# Reshaping a minibinder against an archaeal DUF424 protein

The binder covers a largely hydrophobic face of the target, an archaeal DUF424 domain-containing protein. This surface is built mostly from strands and the loops between them. The binder's first strand pairs with a target strand near the C-terminus, while its second and third helices lie across the neighbouring side chains.

Target sequence: MKGFNLFSRVFKAHGSNVLACCDKELLGKTVQDGEISIEARKGFYGSRKTSEKQLAGMLQEADNINLLGTKAVGVALKQGLIKEGDIIRIGMVPHVQIYKLPV

Starting binder, 88 residues: MRRRIVVPKSYSLYRRDDDDYEEEARALARRLERRIKRLARRLGVPERRYEAVLRQLDAFFEVAIEAGQLAFNAGGLREVFKRFLERR

A model of the two together, with the target as the first chain:
Amino acid sequence: MKGFNLFSRVFKAHGSNVLACCDKELLGKTVQDGEISIEARKGFYGSRKTSEKQLAGMLQEADNINLLGTKAVGVALKQGLIKEGDIIRIGMVPHVQIYKLPV
Amino acid sequence: MRRRIVVPKSYSLYRRDDDDYEEEARALARRLERRIKRLARRLGVPERRYEAVLRQLDAFFEVAIEAGQLAFNAGGLREVFKRFLERR
């Protein structure tokens, strides 16, 4: 797949769709800021090559979402799924977790 | 079916580097679930409402254990879900 800039993985558990997605450049790397640390493991963030357009569609169907990186988080921002104030930053890297609960 | 978006705004993350990761994650999940159930009972929350929260937590922890990475803040998650259950 040409023109991808993300990696993603979808998990299905207890009737829920869980989506993990990170920027391509982050996969396999550790992002750290003081005591906070996250490794962008293949087992969690993917091995599926994913474009921003594909992510936009996947965000609509997922029940639980974990995004790491400027590009991944940016897609959720552009869709209006989250606001800037919802984002946690680990150094310069944005991260967000999103839960969709029935009303 | 309408859905409410809930985003935890603070959390601590754990780097997985040993064999007790799964036990730690399960213990944390059980503690969080007990707190949520206790709160729901005090507030008289219908079972269906807090069951949805518990199902999401179960799915998250199960996937995180299988993936070998736990990236969450149990306190932050509990606080967000507490506010969701306490609405009004």
């Amino acid at each position: 797949m040409k023109g991808f800039n993300l990696f993603s993985r979808v998990f299905k558990a207890h009737g829920s769709n869980v989506l993990a997605c990170c920027d391509k450049e982050l996969l396999g790397k550790t992002v750290q800021d003081g005591e906070i640390s996250i490794e962008a493991r293949k087992g969690f963030y993917g091995s599926r090559k994913t474009s921003e357009k594909q992510l936009a569609g996947m965000l609509q169907e997922a029940d639980n979402i974990n995004l790491l990186g400027t590009k991944a988080v940016g897609v959720a921002l552009k869709q209006g799924l989250i606001k800037e104030g919802d984002i946690i930053r680990i150094g310069m890297v944005p991260h967000v977790q999103i839960y969709k609960l029935p009303v | 079916m309408r859905r409410r978006i809930v985003v935890p705004k603070s959390y601590s993350l754990y780097r997985r580097d040993d064999d007790d990761y799964e036990e730690e994650a399960r213990a944390l999940a059980r503690r969080l679930e007990r707190r949520i159930k206790r709160l729901a009972r005090r507030l008289g929350v219908p079972e269906r409402r807090y069951e949805a929260v518990l199902r999401q937590l179960d799915a998250f922890f199960e996937v995180a254990i299988e993936a070998g990475q736990l990236a969450f803040n149990a306190g932050g998650l509990r606080e967000v879900f507490k506010r969701f259950l306490e609405r009004r």

No experiment stands behind these structures or binding outcomes; all are computed predictions. Each mutant is made from, and compared with, the best design so far, called the template. Edited residues always belong to the binder.

## The third helix and the first strand

F72 only grazes target Q97, and L77 rests on target Y99. Does F72Y/L77F make the binder bind better?

No, predicted binding stays about the same, and the template stands. Y72 still just brushes Q97, and F77 still meets Y99. The larger side chains apparently find nothing new to grip.

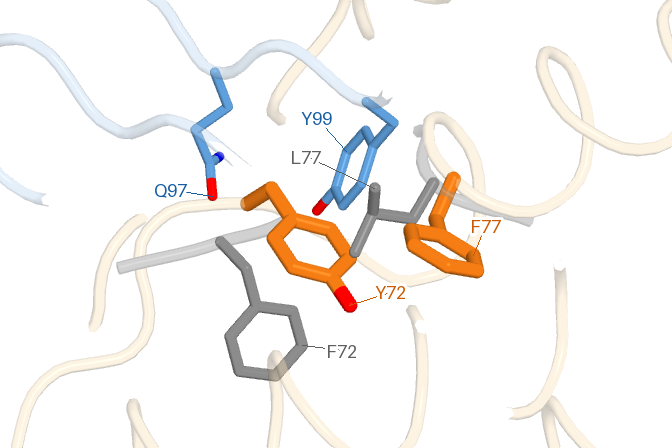
F72Y/L77F near target Q97 and Y99, with old side chains in gray, new ones in orange and target residues in blue. The close-ups each come from a single predicted structure, whose polar contacts are dashed; the text goes by what most predictions agree on, which may be fewer bonds.

R3 forms a salt bridge with target D63 and lies against target K100. Does R3L render the binder less effective?

Yes, it is predicted to be less effective, and the edit is dropped. The mutant has no reliable bound position. Leucine cannot pair with an aspartate, so losing the salt bridge is a plausible cause.

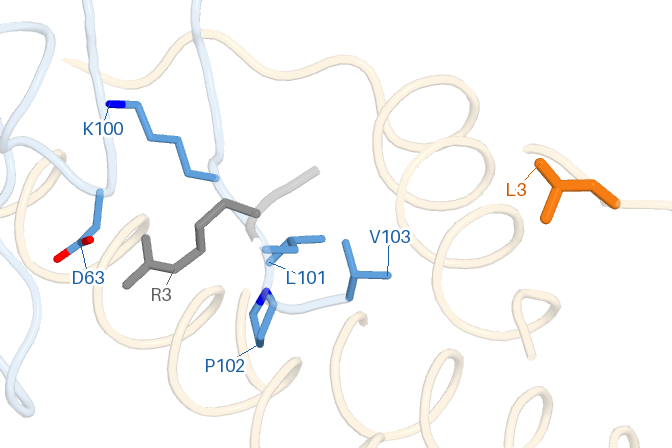
R3L laid onto the template's pose, beside target D63 and K100 through V103.

A67 touches target F44, while F72 has only its glancing contact with target Q97. Is A67P/F72W something I'd regret ordering?

No, it improves predicted binding and becomes the template. The backbone of P67 hydrogen-bonds to target R41, and W72 has no settled partner in this model. Binder Q56 gains contacts with target D63 and N64, while binder L77 leaves target Y99. Proline may stiffen the approach to the third helix, but the edits' contributions cannot be separated here.

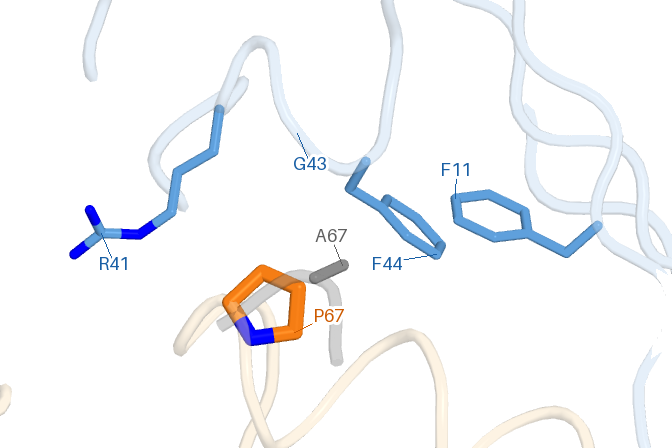
A67P with target F11, R41, G43 and F44.

## The second helix and its surroundings

R49 skims target P102 and V103. Q56 hydrogen-bonds with target D63, N64 and K100, and leans on D63, Y99 and L101. Would the binder bind better or worse after R49V/Q56N?

Better, by prediction, and both edits join the template. V49 settles against target L101, while N56 hydrogen-bonds to target S16 and touches V18 and N64. Binder F60 and I65 now reach target F44, although binder K9 loses its salt bridge to target D86. The shorter side chains may let the helix seat more snugly, with the credit belonging to the pair.

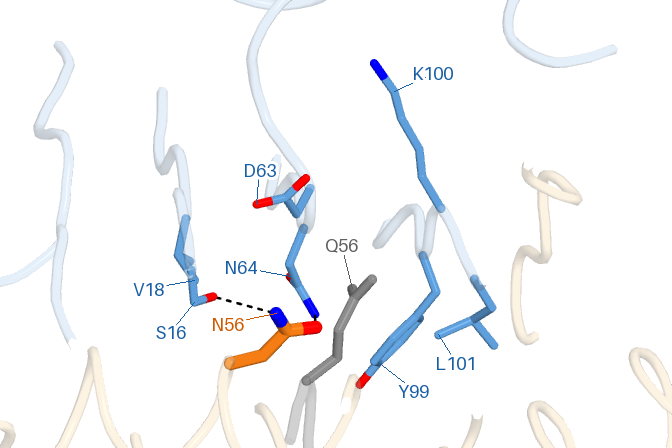
Q56N among target S16, V18, D63, N64, Y99, K100 and L101.

I5 sits against target L81 and K100, and A52 against target P102. If I5L/A52N is introduced, is binding predicted to drop?

Yes, it is predicted to drop sharply, so the template stays. L5 keeps both neighbours and adds target I98, and N52 still touches P102. Binder K9 loses a hydrogen bond to target G85, while binder E66 gains a salt bridge to target R41. These contacts do not explain so large a loss.

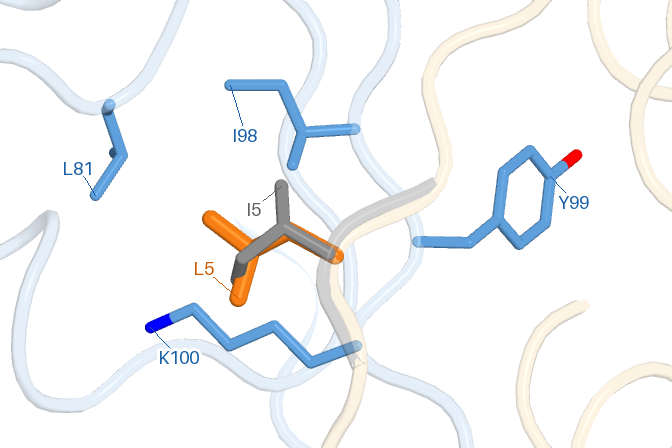
I5L beside target L81, I98, Y99 and K100.

E62 touches target A13 and hydrogen-bonds to H14, while V80 rests on target Y99. Is E62Q/V80I affinity-enhancing, affinity-reducing or neutral?

It is predicted to be strongly affinity-reducing and is set aside. No dependable arrangement of the complex emerges. Removing the charge near H14 or adding bulk against Y99 could be responsible.

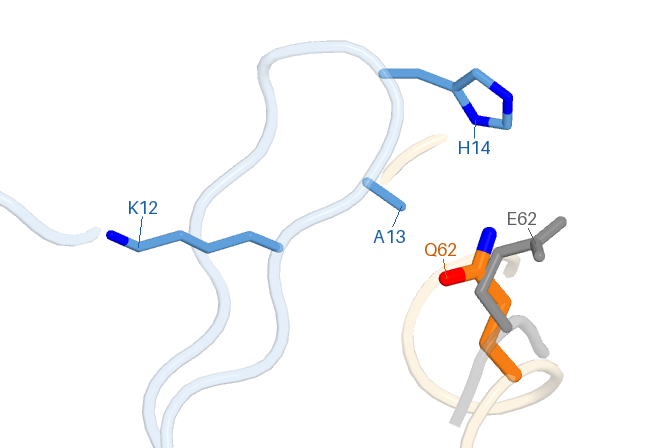
E62Q next to target K12, A13 and H14.

D58 lies against target H14. Does D58I make the binder bind better?

No, predicted binding is far worse, and D58 stays. The model cannot place this mutant with confidence. A polar side chain may suit the histidine better, and branched isoleucine may fit poorly at this point in the helix.

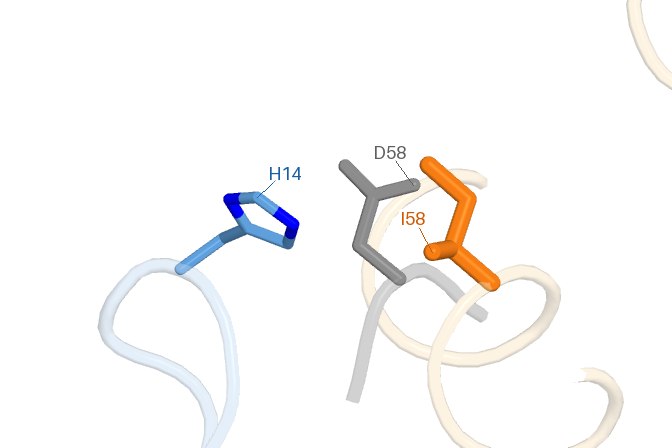
D58I beside target H14.

F60 sits on a hydrophobic patch formed by target F11, V18 and F44. Does F60V render the binder less effective?

No, it is predicted to be more effective, and this mutant is the new template. V60 keeps the same partners. Binder A59 regains contact with target A13, R4 reaches target V103, and Q69 reaches target R41. Valine seems to cover the patch while letting the surrounding surfaces come closer.

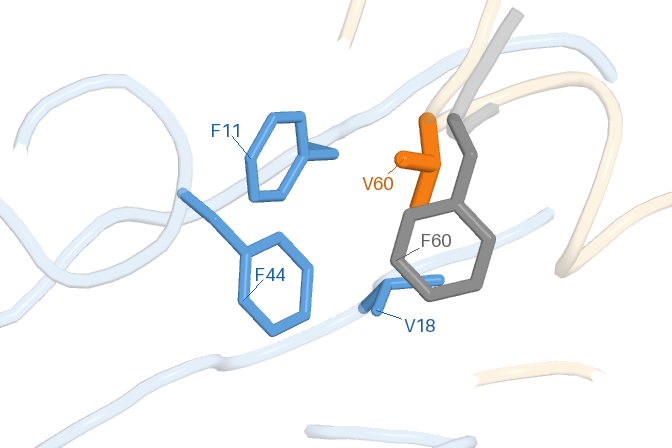
F60V against target F11, V18 and F44.

## The strand pairing and the hydrophobic patch

V6 pairs its backbone with target Y99 and touches L101, while V7 contacts target D86, V96 and I98. Is V6N/V7L something I'd regret ordering?

Probably, since predicted binding gets much worse, and neither edit is kept. The binder's placement becomes uncertain. Valine favors an extended backbone, so replacing both may unsettle the strand pairing, though this mutant alone cannot apportion blame.

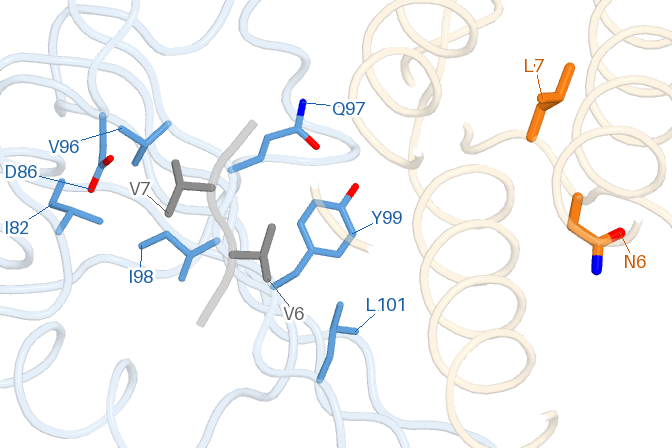
V6N/V7L laid onto the template's pose, with target I82, D86, V96 through Y99, and L101.

Would the binder bind better or worse after V6N alone, which changes only the valine that meets target Y99 and L101?

Far worse, according to the prediction, so V6 remains. N6 merely brushes target Q97 and I98, and the backbone bond to Y99 is gone. This edit is therefore enough for a large loss without V7L. Asparagine is polar and a poor strand former, which likely undermines both the pairing and the hydrophobic contact.

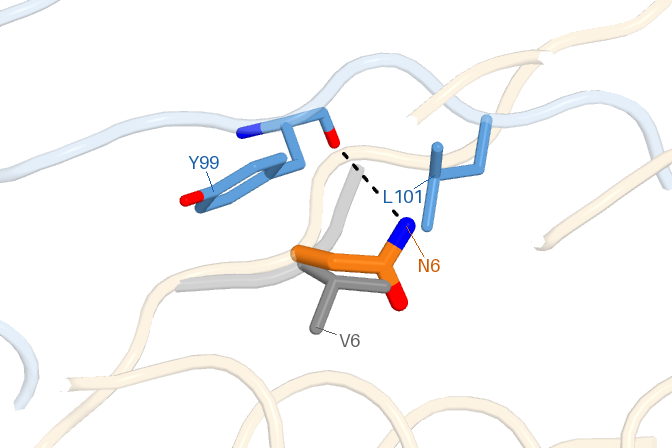
V6N near target Y99 and L101.

V60 occupies the patch of target F11, V18 and F44. If V60Y is introduced, is binding predicted to drop?

Yes, it is predicted to drop, and valine stays. Y60 touches the same residues, but binder R4, A59 and E62 lose their contacts with target V103, A13 and H14, respectively. Since both phenylalanine and tyrosine trail valine, an aromatic ring here probably holds the surfaces too far apart.

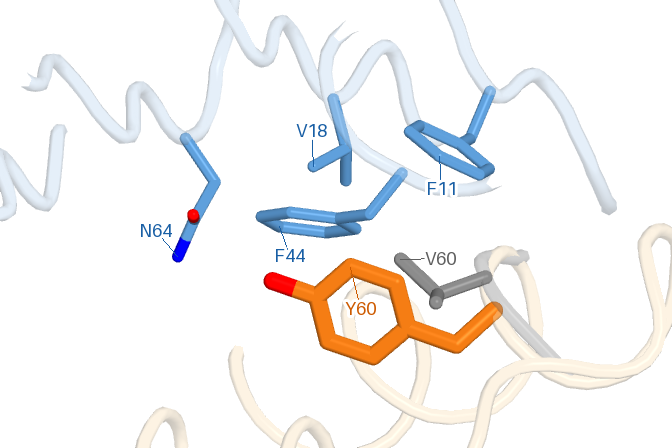
V60Y with target F11, V18, F44 and N64.

## Where the third helix meets the sheet

In the current template, W72 nestles among target I36, I38, I90 and H95, hydrogen-bonding to H95 and, through its backbone, to Q97. V6 meets target Y99 and L101. Is V6N/W72Q affinity-enhancing, affinity-reducing or neutral?

It is strongly affinity-reducing in the prediction and is not adopted. No trustworthy pose is found. V6N is already damaging by itself, so this mutant says little about W72Q.

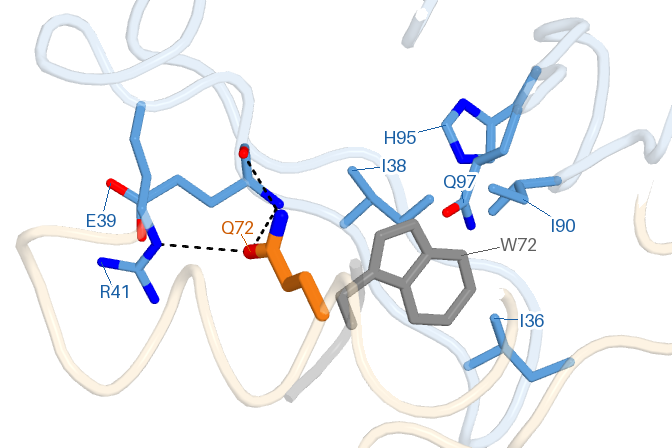
W72Q with target I36, I38, E39, R41, I90, H95 and Q97.

Does W72Q alone, replacing the ring that sits among the target's isoleucines and H95, make the binder bind better?

No, predicted binding falls steeply, and W72 is retained. Q72 makes only faint contact with target I38 and Q97, and binder N73 loses its backbone bond to target Y99. Glutamine can hydrogen-bond, but it lacks the broad nonpolar face that this pocket appears to need.

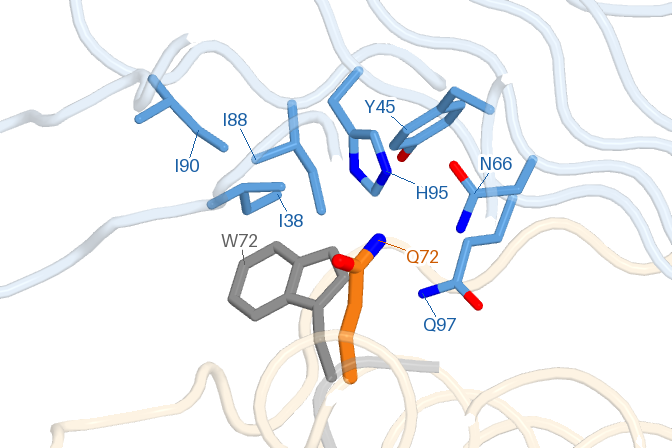
W72Q with target I38, Y45, N66, I88, I90, H95 and Q97.

A59 touches target F11 and A13, and W72 fills the pocket beside target H95. Does A59I/W72Q render the binder less effective?

Yes, it is predicted to be less effective, so the template holds, though the loss is smaller than with W72Q alone. I59 adds a contact with target S16. Q72 touches target I38 and hydrogen-bonds to R41 and the backbone of E39. A59I may partly compensate, but it is not tested with tryptophan in place.

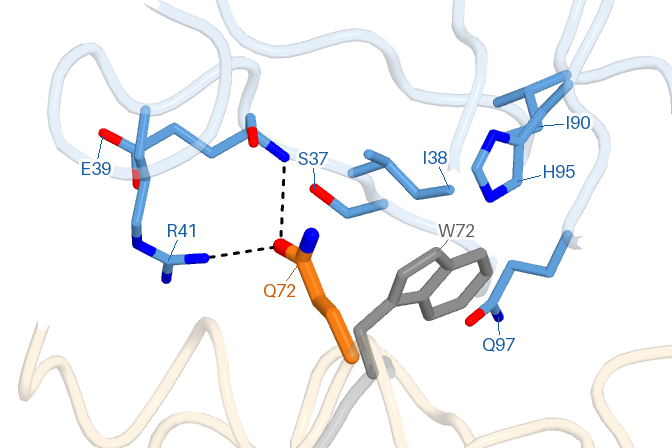
W72Q with target S37, I38, E39, R41, I90, H95 and Q97.

## The first strand and the flanking loops

I5 now only grazes target L81, I98, Y99 and K100, while V6 pairs with Y99 and touches L101. Is I5V/V6N something I'd regret ordering?

Probably, as predicted binding is far worse, and the template is unchanged. Neither V5 nor N6 keeps a lasting contact with the target. V6N could account for this by itself, and shortening the adjacent side chain brings no rescue.

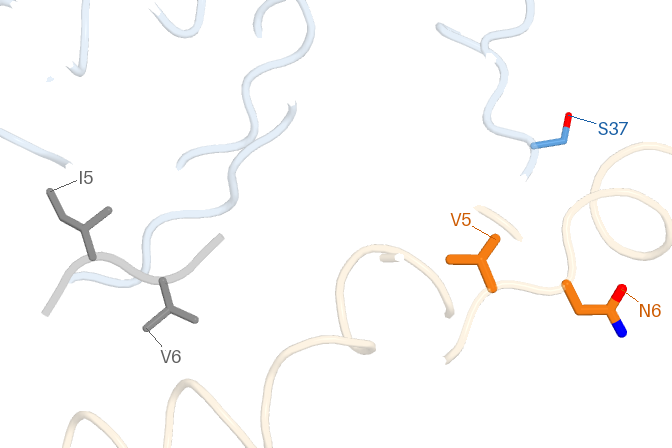
I5V/V6N with the template laid onto the mutant's pose, and target S37 drawn.

R4 pairs its backbone with target L101 and lies against V103, while P67 now has no stable target partner. Would the binder bind better or worse after R4L/P67A?

Much worse, the prediction says, and both edits are discarded. The binder finds no convincing position. Leucine could in principle make the same backbone bond, so the contacts leave the cause unclear. Arginine's side chain or proline's rigidity may matter.

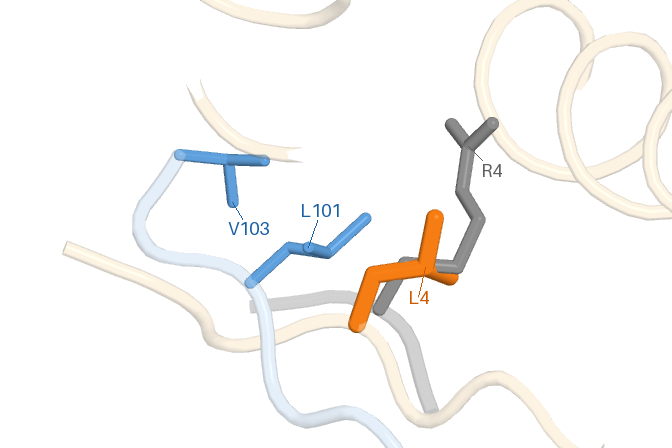
R4L beside target L101 and V103.

A59 rests on target F11 and A13, and I65 lightly touches target F11, G43 and F44. If A59M/I65L is introduced, is binding predicted to drop?

Yes, a large drop is predicted, and the template stays. M59 keeps both partners, but L65 has no persistent contact, and binder V60 loses target F11 and V18. The long methionine may lift the helix, or leucine may reshape the loop. Bulk at position 59 is not clearly at fault, given that isoleucine softens the loss from W72Q.

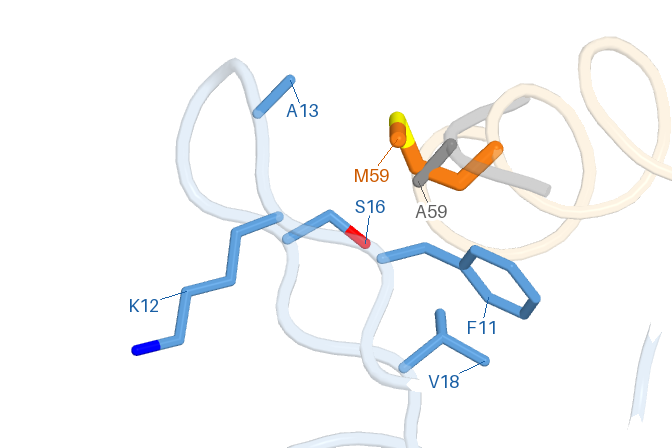
A59M among target F11, K12, A13, S16 and V18.

I5 skirts target L81 and I98 through K100. K9 hydrogen-bonds to the backbone of target G85 and lies along G85, D86 and I88. Is I5D/K9N affinity-enhancing, affinity-reducing or neutral?

It is predicted to be heavily affinity-reducing and is left out. The bound arrangement is unresolved. Aspartate puts a charge near hydrophobic residues, and asparagine lacks lysine's reach and positive charge beside D86. Either could contribute.

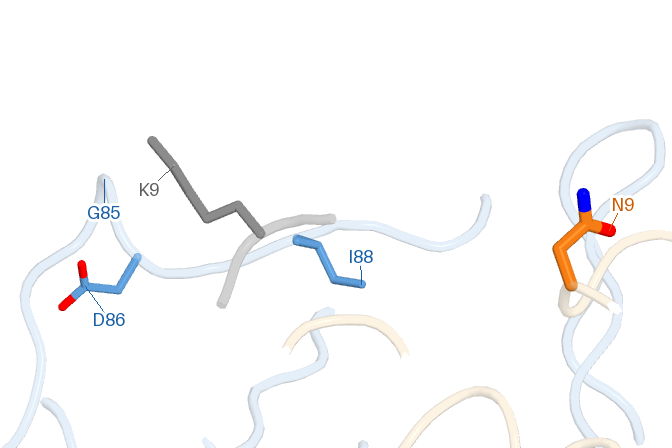
K9N laid onto the template's pose, near target G85, D86 and I88.

## What this target wants

The best design carries R49V/Q56N/F60V/A67P/F72W. It is predicted to bind far better than the starting binder, with a confidently modelled interface.

Final binder: MRRRIVVPKSYSLYRRDDDDYEEEARALARRLERRIKRLARRLGVPERVYEAVLRNLDAVFEVAIEPGQLAWNAGGLREVFKRFLERR

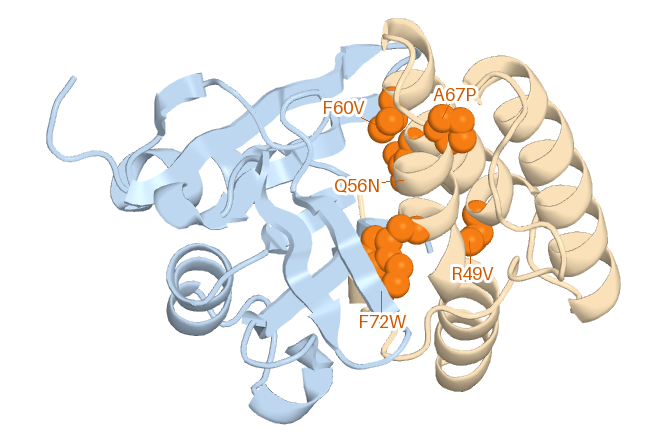
The final complex, with the target in pale blue, the binder in pale orange and side chains that differ from the start as orange spheres.

The predictions favor an intact strand pairing, with the backbones of binder R2, R4 and V6 bonded to target V103, L101 and Y99. Position 6 suits a hydrophobic strand former such as valine, and position 3 a positive side chain that reaches target D63.

On the helices, they favor a compact hydrophobic residue at position 60 against target F11, V18 and F44. They also favor a large aromatic at 72, where tryptophan contacts target I36, I38, I90 and H95. V49 against target L101 and the short, polar N56 by target S16 and N64 are supported only as a pair, and P67 only in combination with other residues.

The clearest things to avoid, by prediction, are asparagine at 6, glutamine at 72, aromatic rings at 60, leucine in place of R3, and isoleucine in place of D58 beside target H14.